Engineer: The target is an MmcQ-like protein from Actinomycetota: MDADALIDYCLAKPGAYLDYPFGVDVAVVKVKAPTQSSGRIFAQVALIGGVPSATLSCDPATAVTYRQLYPGVVVRGYHCPPVQQPYFNTLPLAGDVPDDDIIELADIAYDVVVAKLPKYRQRELAEATGGTASTRP

The starting binder is a nanobody, numbered sequentially along its chain: EVQLVESGGGLVQPGGSLRLSCAASGRTDSISDMGWFRQAPGQEREFVALIRWKSGITDYSDSAKGRFTISRDNAKNTVYLQMNSLKPEDTGVYFCAARRRKSVRFDYWGQGTQVTVSS

Folding the sequences together gives this model.
């Protein structure tokens, strides 16, 4: 899965938007409810050692699971302070991780960040557009 | 293989307006996003606004929101930045930039157009 495809996938999620708060070299995908002035980061895409790479928010248990599944490939968050490291994974977009796993991690990243919002804002996002990313059986 | 040419910069009084244009040529079908960044002397380039090429959805920095409007003319492969209620802190070089599909970063840049807001 290439970087542009991941960015497009993330941007299709309700309330998602692109920003560059860390400068021109790091594409940052944020999510906000329509009434918010600024959003929360759930995905970052940048070159790390010349390799397109993603940093994705995650719950600690799933983050550890993916780091164990892809040892030396999926790592703790690239720019994260030590206290935040359990809540992020960084992974290459060079074919080392299957596309289905990248998609799952992007869905988790969005859901984890949205879950931190007040319930009324979560409802606003669910009503905003007909995306399938937040559908649960 | 995408070229970007800005125009519309100039000197304007505080409270005034300017409209910047960015004409894209070459392989414009490869563009995913277009936007505007600005740079004051001795400062890093700062995000101003972007437009998603296919959807037309726009995003703005906090300093631009409510005063600036990015738009696109589909027929001319041209992106505009309408700047209203200009302030001295808006002074700088305004760069048009484009990000290609499959690119991580903005790879195409114009040469910039100077905007000066001075009484």
């Amino acid at each position: 899965m290439d970087a542009d495809a991941l960015i497009d996938y993330c941007l299709a999620k309700p309330g998602a938007y692109l920003d560059y708060p860390f400068g021109v070299d790091v594409a940052v995908v944020k999510v906000k409810a329509p009434t918010q002035s600024s959003g929360r980061i759930f995905a970052q895409v940048a070159l790390i050692g010349g390799v397109p790479s993603a940093t994705l928010s995650c719950d600690p248990a799933t983050a550890v699971t993916y780091r164990q599944l892809y040892p030396g490939v999926v790592v703790r968050g690239y720019h994260c302070p030590p206290v935040q490291q359990p809540y992020f994974n960084t992974l290459p977009l060079a074919g080392d991780v299957p596309d289905d796993d990248i998609i799952e991690l992007a869905d988790i990243a969005y859901d984890v960040v949205v879950a931190k919002l007040p319930k009324y804002r979560q409802r606003e996002l669910a009503e905003a557009t007909g995306g399938t990313a937040s559908t649960r059986p | 293989e995408v070229q970007l040419v800005e125009s519309g910069g100039g000197l304007v009084q505080p409270g005034g307006s300017l409209r910047l244009s960015c004409a894209a040529s070459g392989r414009t079908d490869s563009i995913s996003d277009m936007g505007w960044f600005r740079q004051a002397p001795g400062q890093e380039r700062e995000f101003v606004a972007l437009i998603r090429w296919k959807s037309g959805i726009t995003d703005y920095s906090d300093s631009a929101k409510g005063r600036f409007t990015i738009s696109r003319d589909n027929a001319k492969n041209t992106v505009y930045l309408q700047m209203n209620s200009l302030k001295p802190e808006d002074t700088g070089v305004y760069f048009c930039a484009a990000r290609r599909r499959k690119s991580v970063r903005f790879d195409y840049w114009g040469q910039g157009t100077q905007v000066t807001v001075s009484s």

What is the site like?

Analyst: On the target, it spans helix residues Asp4, Asp8 and Leu11, strand residues Tyr17, Leu18, Ala46, Leu47 and Pro52, and loops bearing Asp2, Tyr20, Val24 and Asp25. All structures and binding effects here are computed, not measured.

Engineer: Each round edits the best design so far, the parent. What does Arg105Ser in CDR3 do?

Analyst: It is less likely to bind, by the model. Neither it nor the start has a reliable placement on the target, so contacts cannot say why.

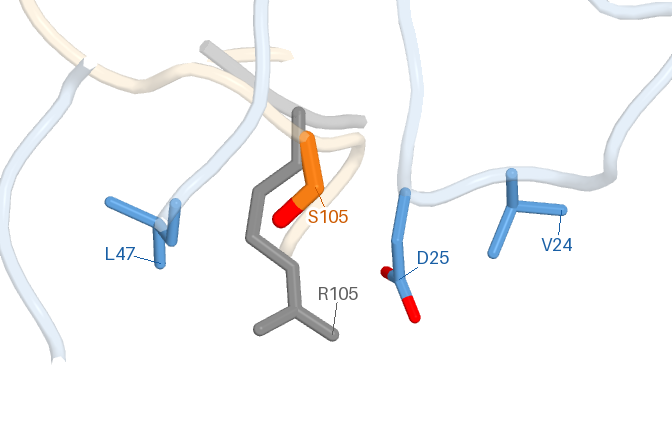
Arg105Ser near target Val24, Asp25 and Leu47, with the old side chain gray, the new one orange and target residues blue. Only one of the repeated predictions is pictured each time, with dashes for its possible hydrogen bonds; the description keeps to bonds found in a majority of the models.

Engineer: And Ser32His, in CDR1?

Analyst: Binding becomes far more likely, by the model. The nanobody now settles into a defined position, with His32 against target Asp4 and hydrogen-bonded to Asp8. Histidine reaches farther than serine and can donate to a carboxylate, which plausibly anchors it on this acidic helix. This becomes the parent.

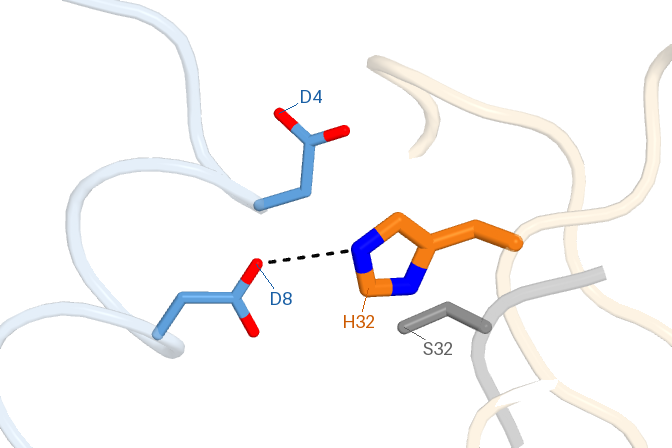
Ser32His with target Asp4 and Asp8.

Engineer: What about Asp33Leu, next door?

Analyst: It is predicted to bind more weakly. Asp33 has no consistent partner, and leucine only grazes target Leu18 and Tyr20. Binder Leu50 gains contact with Tyr20, so the contacts leave the decline unexplained.

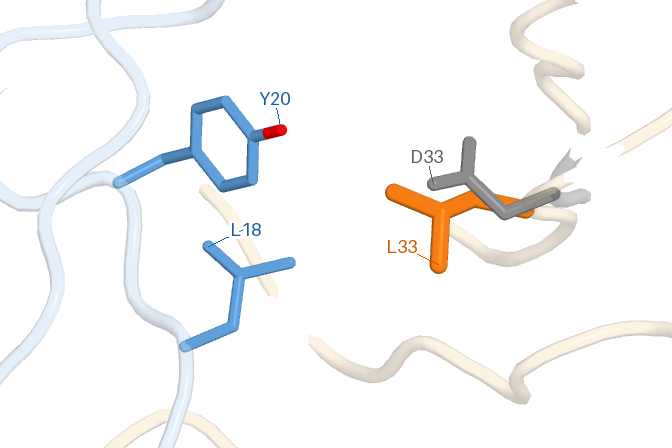
Asp33Leu with target Leu18 and Tyr20.

Engineer: How does Ser103Lys in CDR3 fare?

Analyst: The prediction is weaker binding. Serine makes no lasting contact, and lysine merely brushes target Asp4, forming no salt bridge. Why that costs anything is unclear.

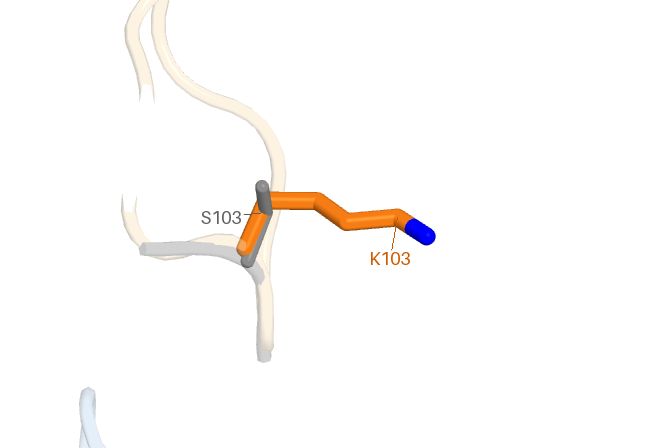
Ser103Lys, with no target residue close enough to draw.

Engineer: And Lys102Arg, in the same loop?

Analyst: That is far less likely to bind, by the model. Lys102 lies against target Asp2 while its backbone hydrogen-bonds to Asp4; with arginine, the nanobody has no dependable placement. The charge is unchanged, so the broader tip may fit poorly.

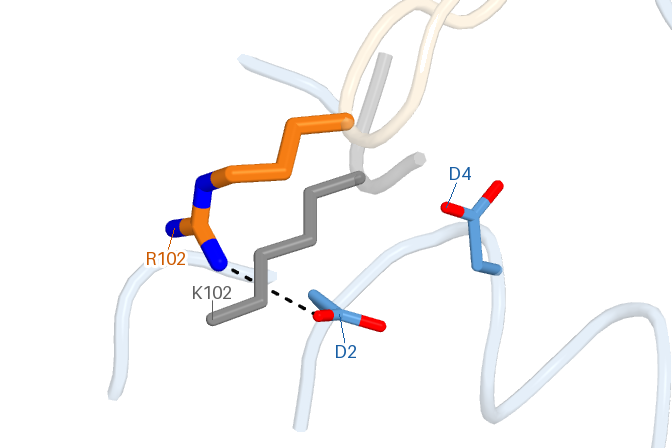
Lys102Arg with target Asp2 and Asp4.

Engineer: What about Lys102Gly with Val104Thr, both in CDR3?

Analyst: Together they are predicted to bind much more weakly. Glycine keeps the backbone bond to target Asp4 but loses Asp2. Val104 nestles among target Val45, Ala46, Leu47 and Pro52, whereas threonine keeps only Ala46 and Leu47. New contacts from binder Arg52 and Asp62 do not compensate, and this round cannot apportion blame.

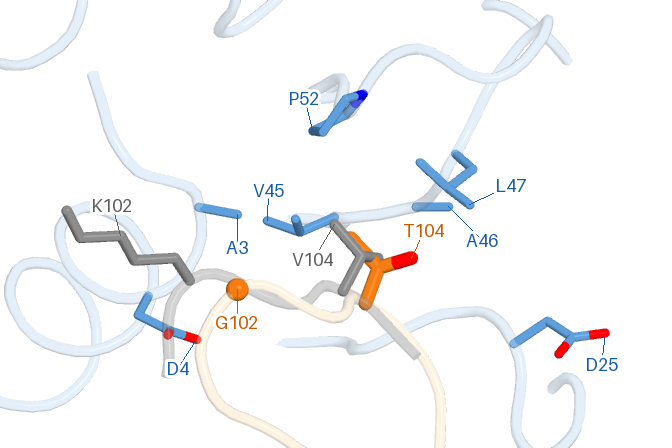
Lys102Gly and Val104Thr with target Asp4, Val45, Ala46, Leu47 and Pro52.

Engineer: And Lys102Met?

Analyst: By the model, binding is much less likely. The parent's contacts with target Asp2 and Asp4 give way to an uncertain placement. Methionine is long but uncharged; taken with arginine, this suggests that both lysine's charge and its shape matter.

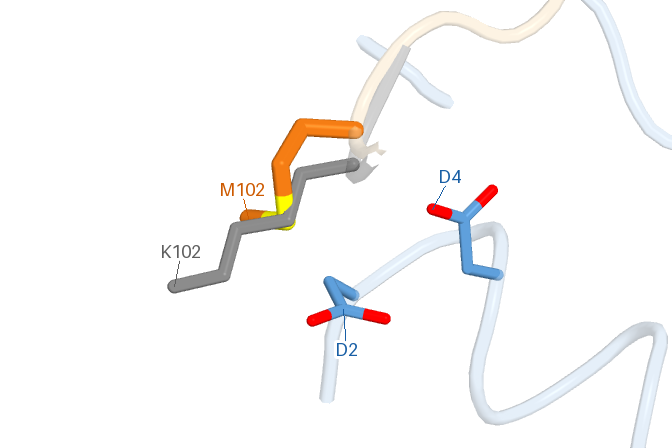
Lys102Met with target Asp2 and Asp4.

Engineer: What happens with Asp59Asn in CDR2 plus Arg105Pro in CDR3?

Analyst: The pair is far less likely to bind, by the model. In the parent, Asp59 touches target Leu18 and hydrogen-bonds to its backbone, while Arg105 meets Leu47 and forms a salt bridge with Asp25. The variant finds no settled position. Asparagine is a weaker acceptor, and proline removes a charge and constrains the loop; either could be responsible.

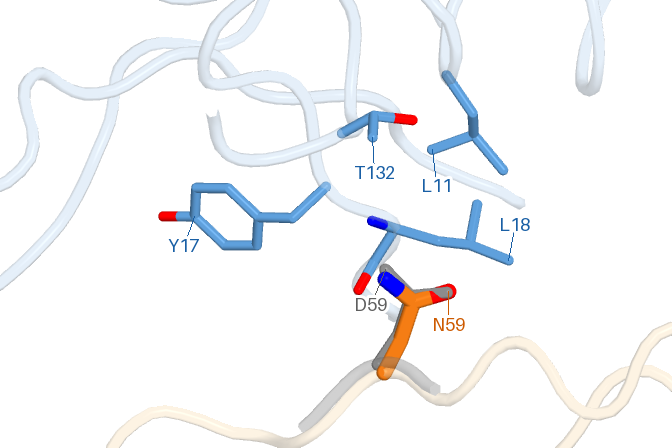
Asp59Asn with target Leu11, Tyr17 and Leu18.

Engineer: And Val104Thr alone?

Analyst: Much weaker binding is predicted. Threonine retains target Val45, Ala46 and Pro52 but loses Leu47, while binder Arg52 picks up Leu11. Threonine has valine's shape, so its hydroxyl probably suits this nonpolar patch poorly. Since this replacement does harm alone, the effect of Lys102Gly remains unknown.

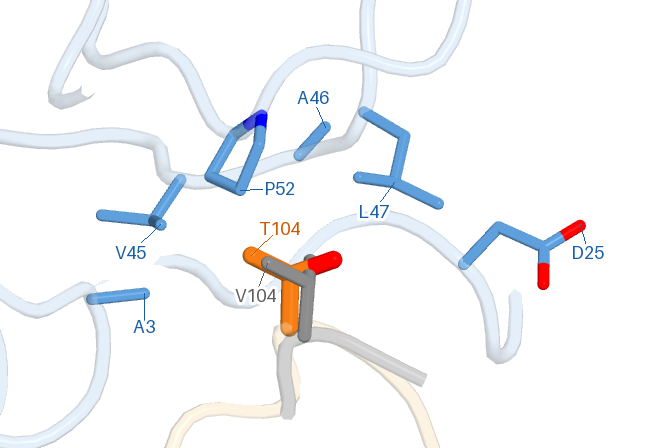
Val104Thr with target Val45, Ala46, Leu47 and Pro52.

Engineer: How about Phe106Asn, in CDR3?

Analyst: The model makes it far less likely to bind. Phe106 rests against target Tyr20, and with asparagine the complex is no longer well defined. A small amide presumably cannot supply the ring's broad surface.

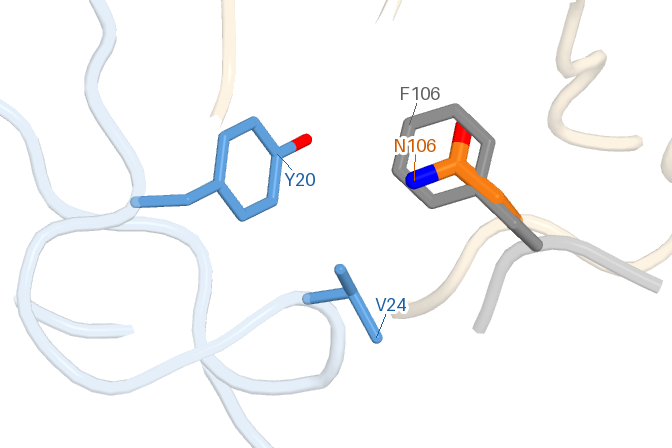
Phe106Asn with target Tyr20 and Val24.

Engineer: And Arg99Lys with Phe106Trp, both in CDR3?

Analyst: This design is predicted to bind more tightly. Tryptophan keeps the contact with target Tyr20 and adds a hydrogen bond to it, which phenylalanine's ring cannot make. Arg99 skims target Asp4, Ile7 and Tyr20; lysine skims only Asp4. Elsewhere, binder Arg52 gains a salt bridge to Asp8, Asp59 meets Tyr17, and Asp62 meets Ser38. Neither replacement is tested alone, so they share the credit, and both enter the parent.

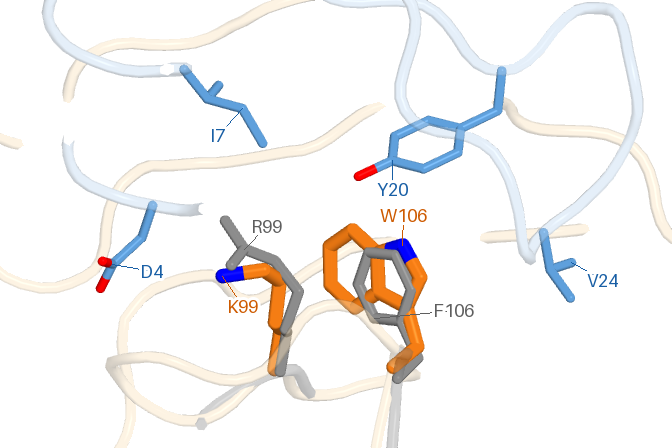
Arg99Lys and Phe106Trp with target Asp4, Ile7, Tyr20 and Val24.

Engineer: What does Arg52Thr in CDR2 do?

Analyst: It leaves binding far less likely, by the model. Arg52 pairs with target Asp8, despite the like charge of target Arg136 nearby. Threonine yields no trustworthy placement, perhaps because it lacks both the reach and the charge.

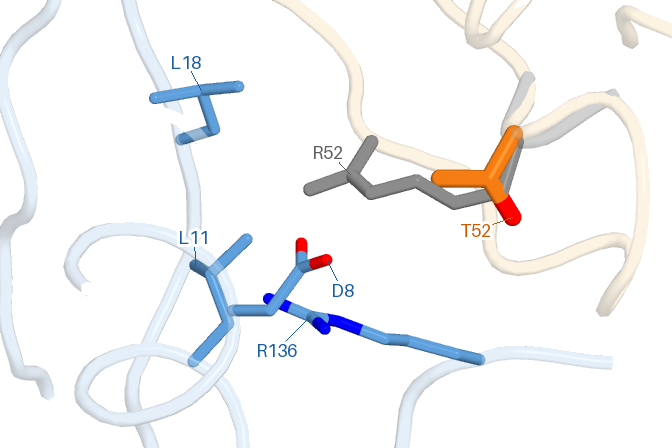
Arg52Thr, laid onto the earlier design's pose, with target Asp8, Leu11, Leu18 and Arg136.

Engineer: And Asp33Leu in CDR1, on this parent?

Analyst: Here it is predicted to bind more tightly. Where aspartate has no steady partner, leucine now sits against target Leu18, a hydrophobic match. Binder His32 adds contact with Asp8 and Leu50 with Tyr20, while Arg52 trades its salt bridge for contact with Leu11. This parent differs from the earlier one by Lys99 and Trp106, so leucine's value seems to depend on that background. It is carried forward.

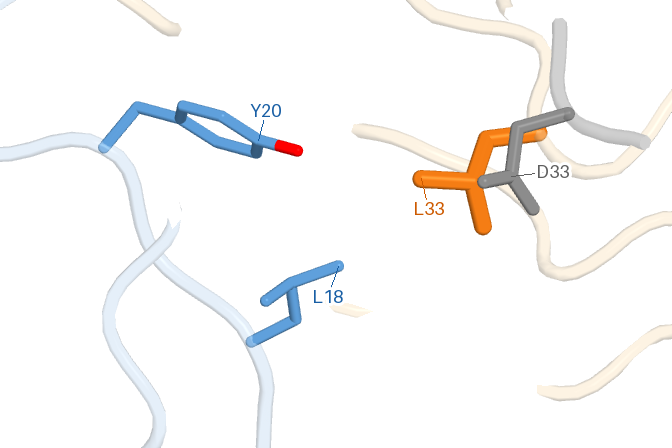
Asp33Leu with target Leu18 and Tyr20.

Engineer: What about Arg52Tyr, in CDR2?

Analyst: Predicted binding weakens. Arginine lies along target Leu11, whereas tyrosine only grazes Leu11, Leu18 and Arg136. Binder Asp59 gains a salt bridge to Arg136, but His32 loses Asp4 and Asp8. The rigid ring may shift the nanobody away from the helix.

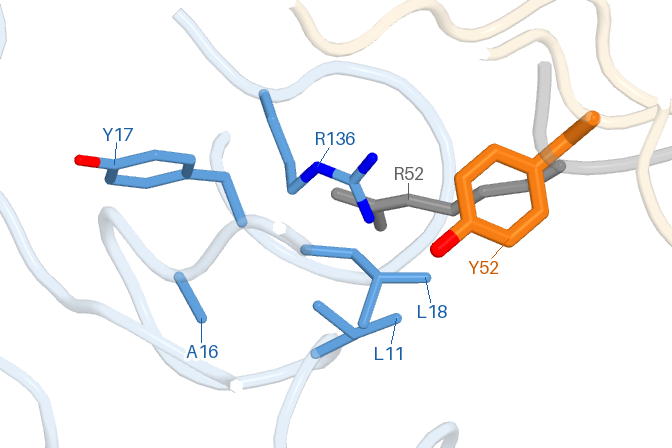
Arg52Tyr with target Leu11, Leu18 and Arg136.

Engineer: And Leu33Val, in CDR1?

Analyst: It is expected to bind much more weakly. Valine loses leucine's contact with target Leu18, probably because it is too short. His32 also loses Asp4 and Asp8, and a new salt bridge from binder Lys99 to Asp4 does not make up for that.

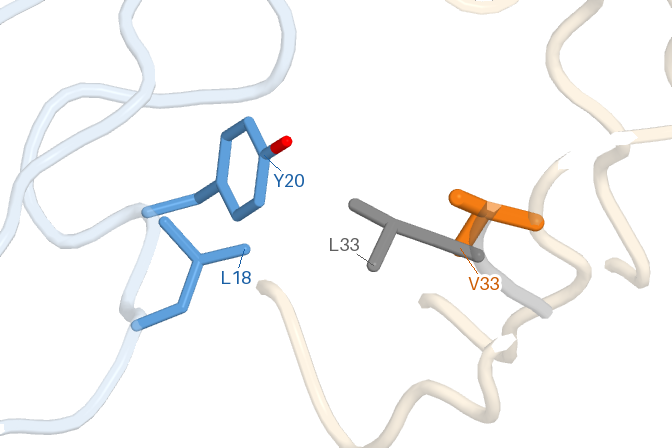
Leu33Val with target Leu18 and Tyr20.

Engineer: What does Val104Glu in CDR3 do?

Analyst: The prediction is far weaker binding. Glutamate keeps target Leu47 and Pro52 but loses Ala46. Again His32 lets go of the helix while Lys99 pairs with Asp4. As with threonine, a polar group seems unwelcome in this patch.

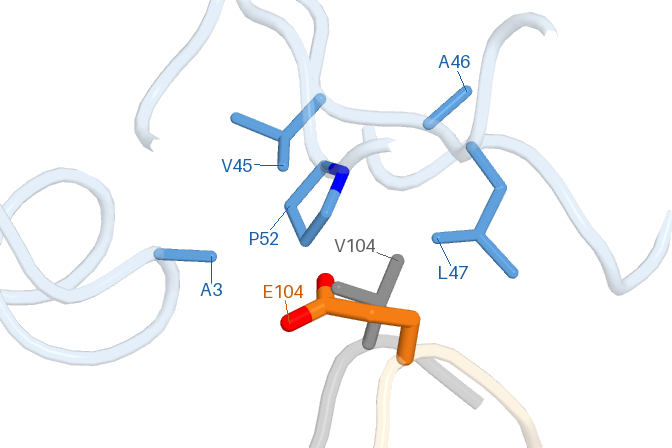
Val104Glu with target Ala46, Leu47 and Pro52.

Engineer: Which design comes out best?

Analyst: The one carrying Ser32His, Asp33Leu, Arg99Lys and Phe106Trp. By the model, it is far more likely to bind than the start, with a confidently predicted interface: EVQLVESGGGLVQPGGSLRLSCAASGRTDSIHLMGWFRQAPGQEREFVALIRWKSGITDYSDSAKGRFTISRDNAKNTVYLQMNSLKPEDTGVYFCAAKRRKSVRWDYWGQGTQVTVSS

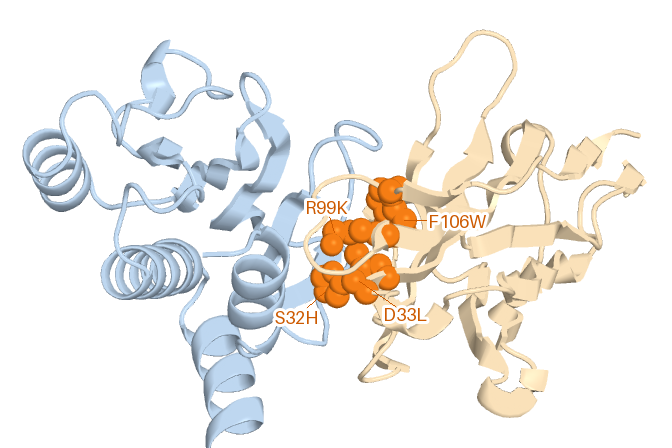
The final complex, with the target pale blue, the binder pale orange and side chains that differ from the start as orange spheres.

Engineer: So what does this target want?

Analyst: The predictions favor hydrogen-bond donors and positive charges facing its aspartates: binder His32 at Asp8, Arg101 at Asp4, Lys102 at Asp2 and Arg105 at Asp25. Its nonpolar surfaces suit Val104 against Ala46, Leu47 and Pro52, a large aromatic at 106 against Tyr20, and long, flexible Arg52 along Leu11. Leu33 against Leu18 is favored only in the design carrying Lys99 and Trp106.

Binder Asp59 bonds to the backbone of target Leu18, and Asp62 pairs with Lys30. Framework Phe37, Phe47 and Trp109 help cover target Tyr20 and Val24, though these three are untested.

The predictions argue against polar side chains at binder position 104, shorter ones at 33 or 106, threonine or tyrosine at 52, and arginine or methionine at 102. Even on this acidic site, adding a positive charge is not enough, as Ser103Lys suggests.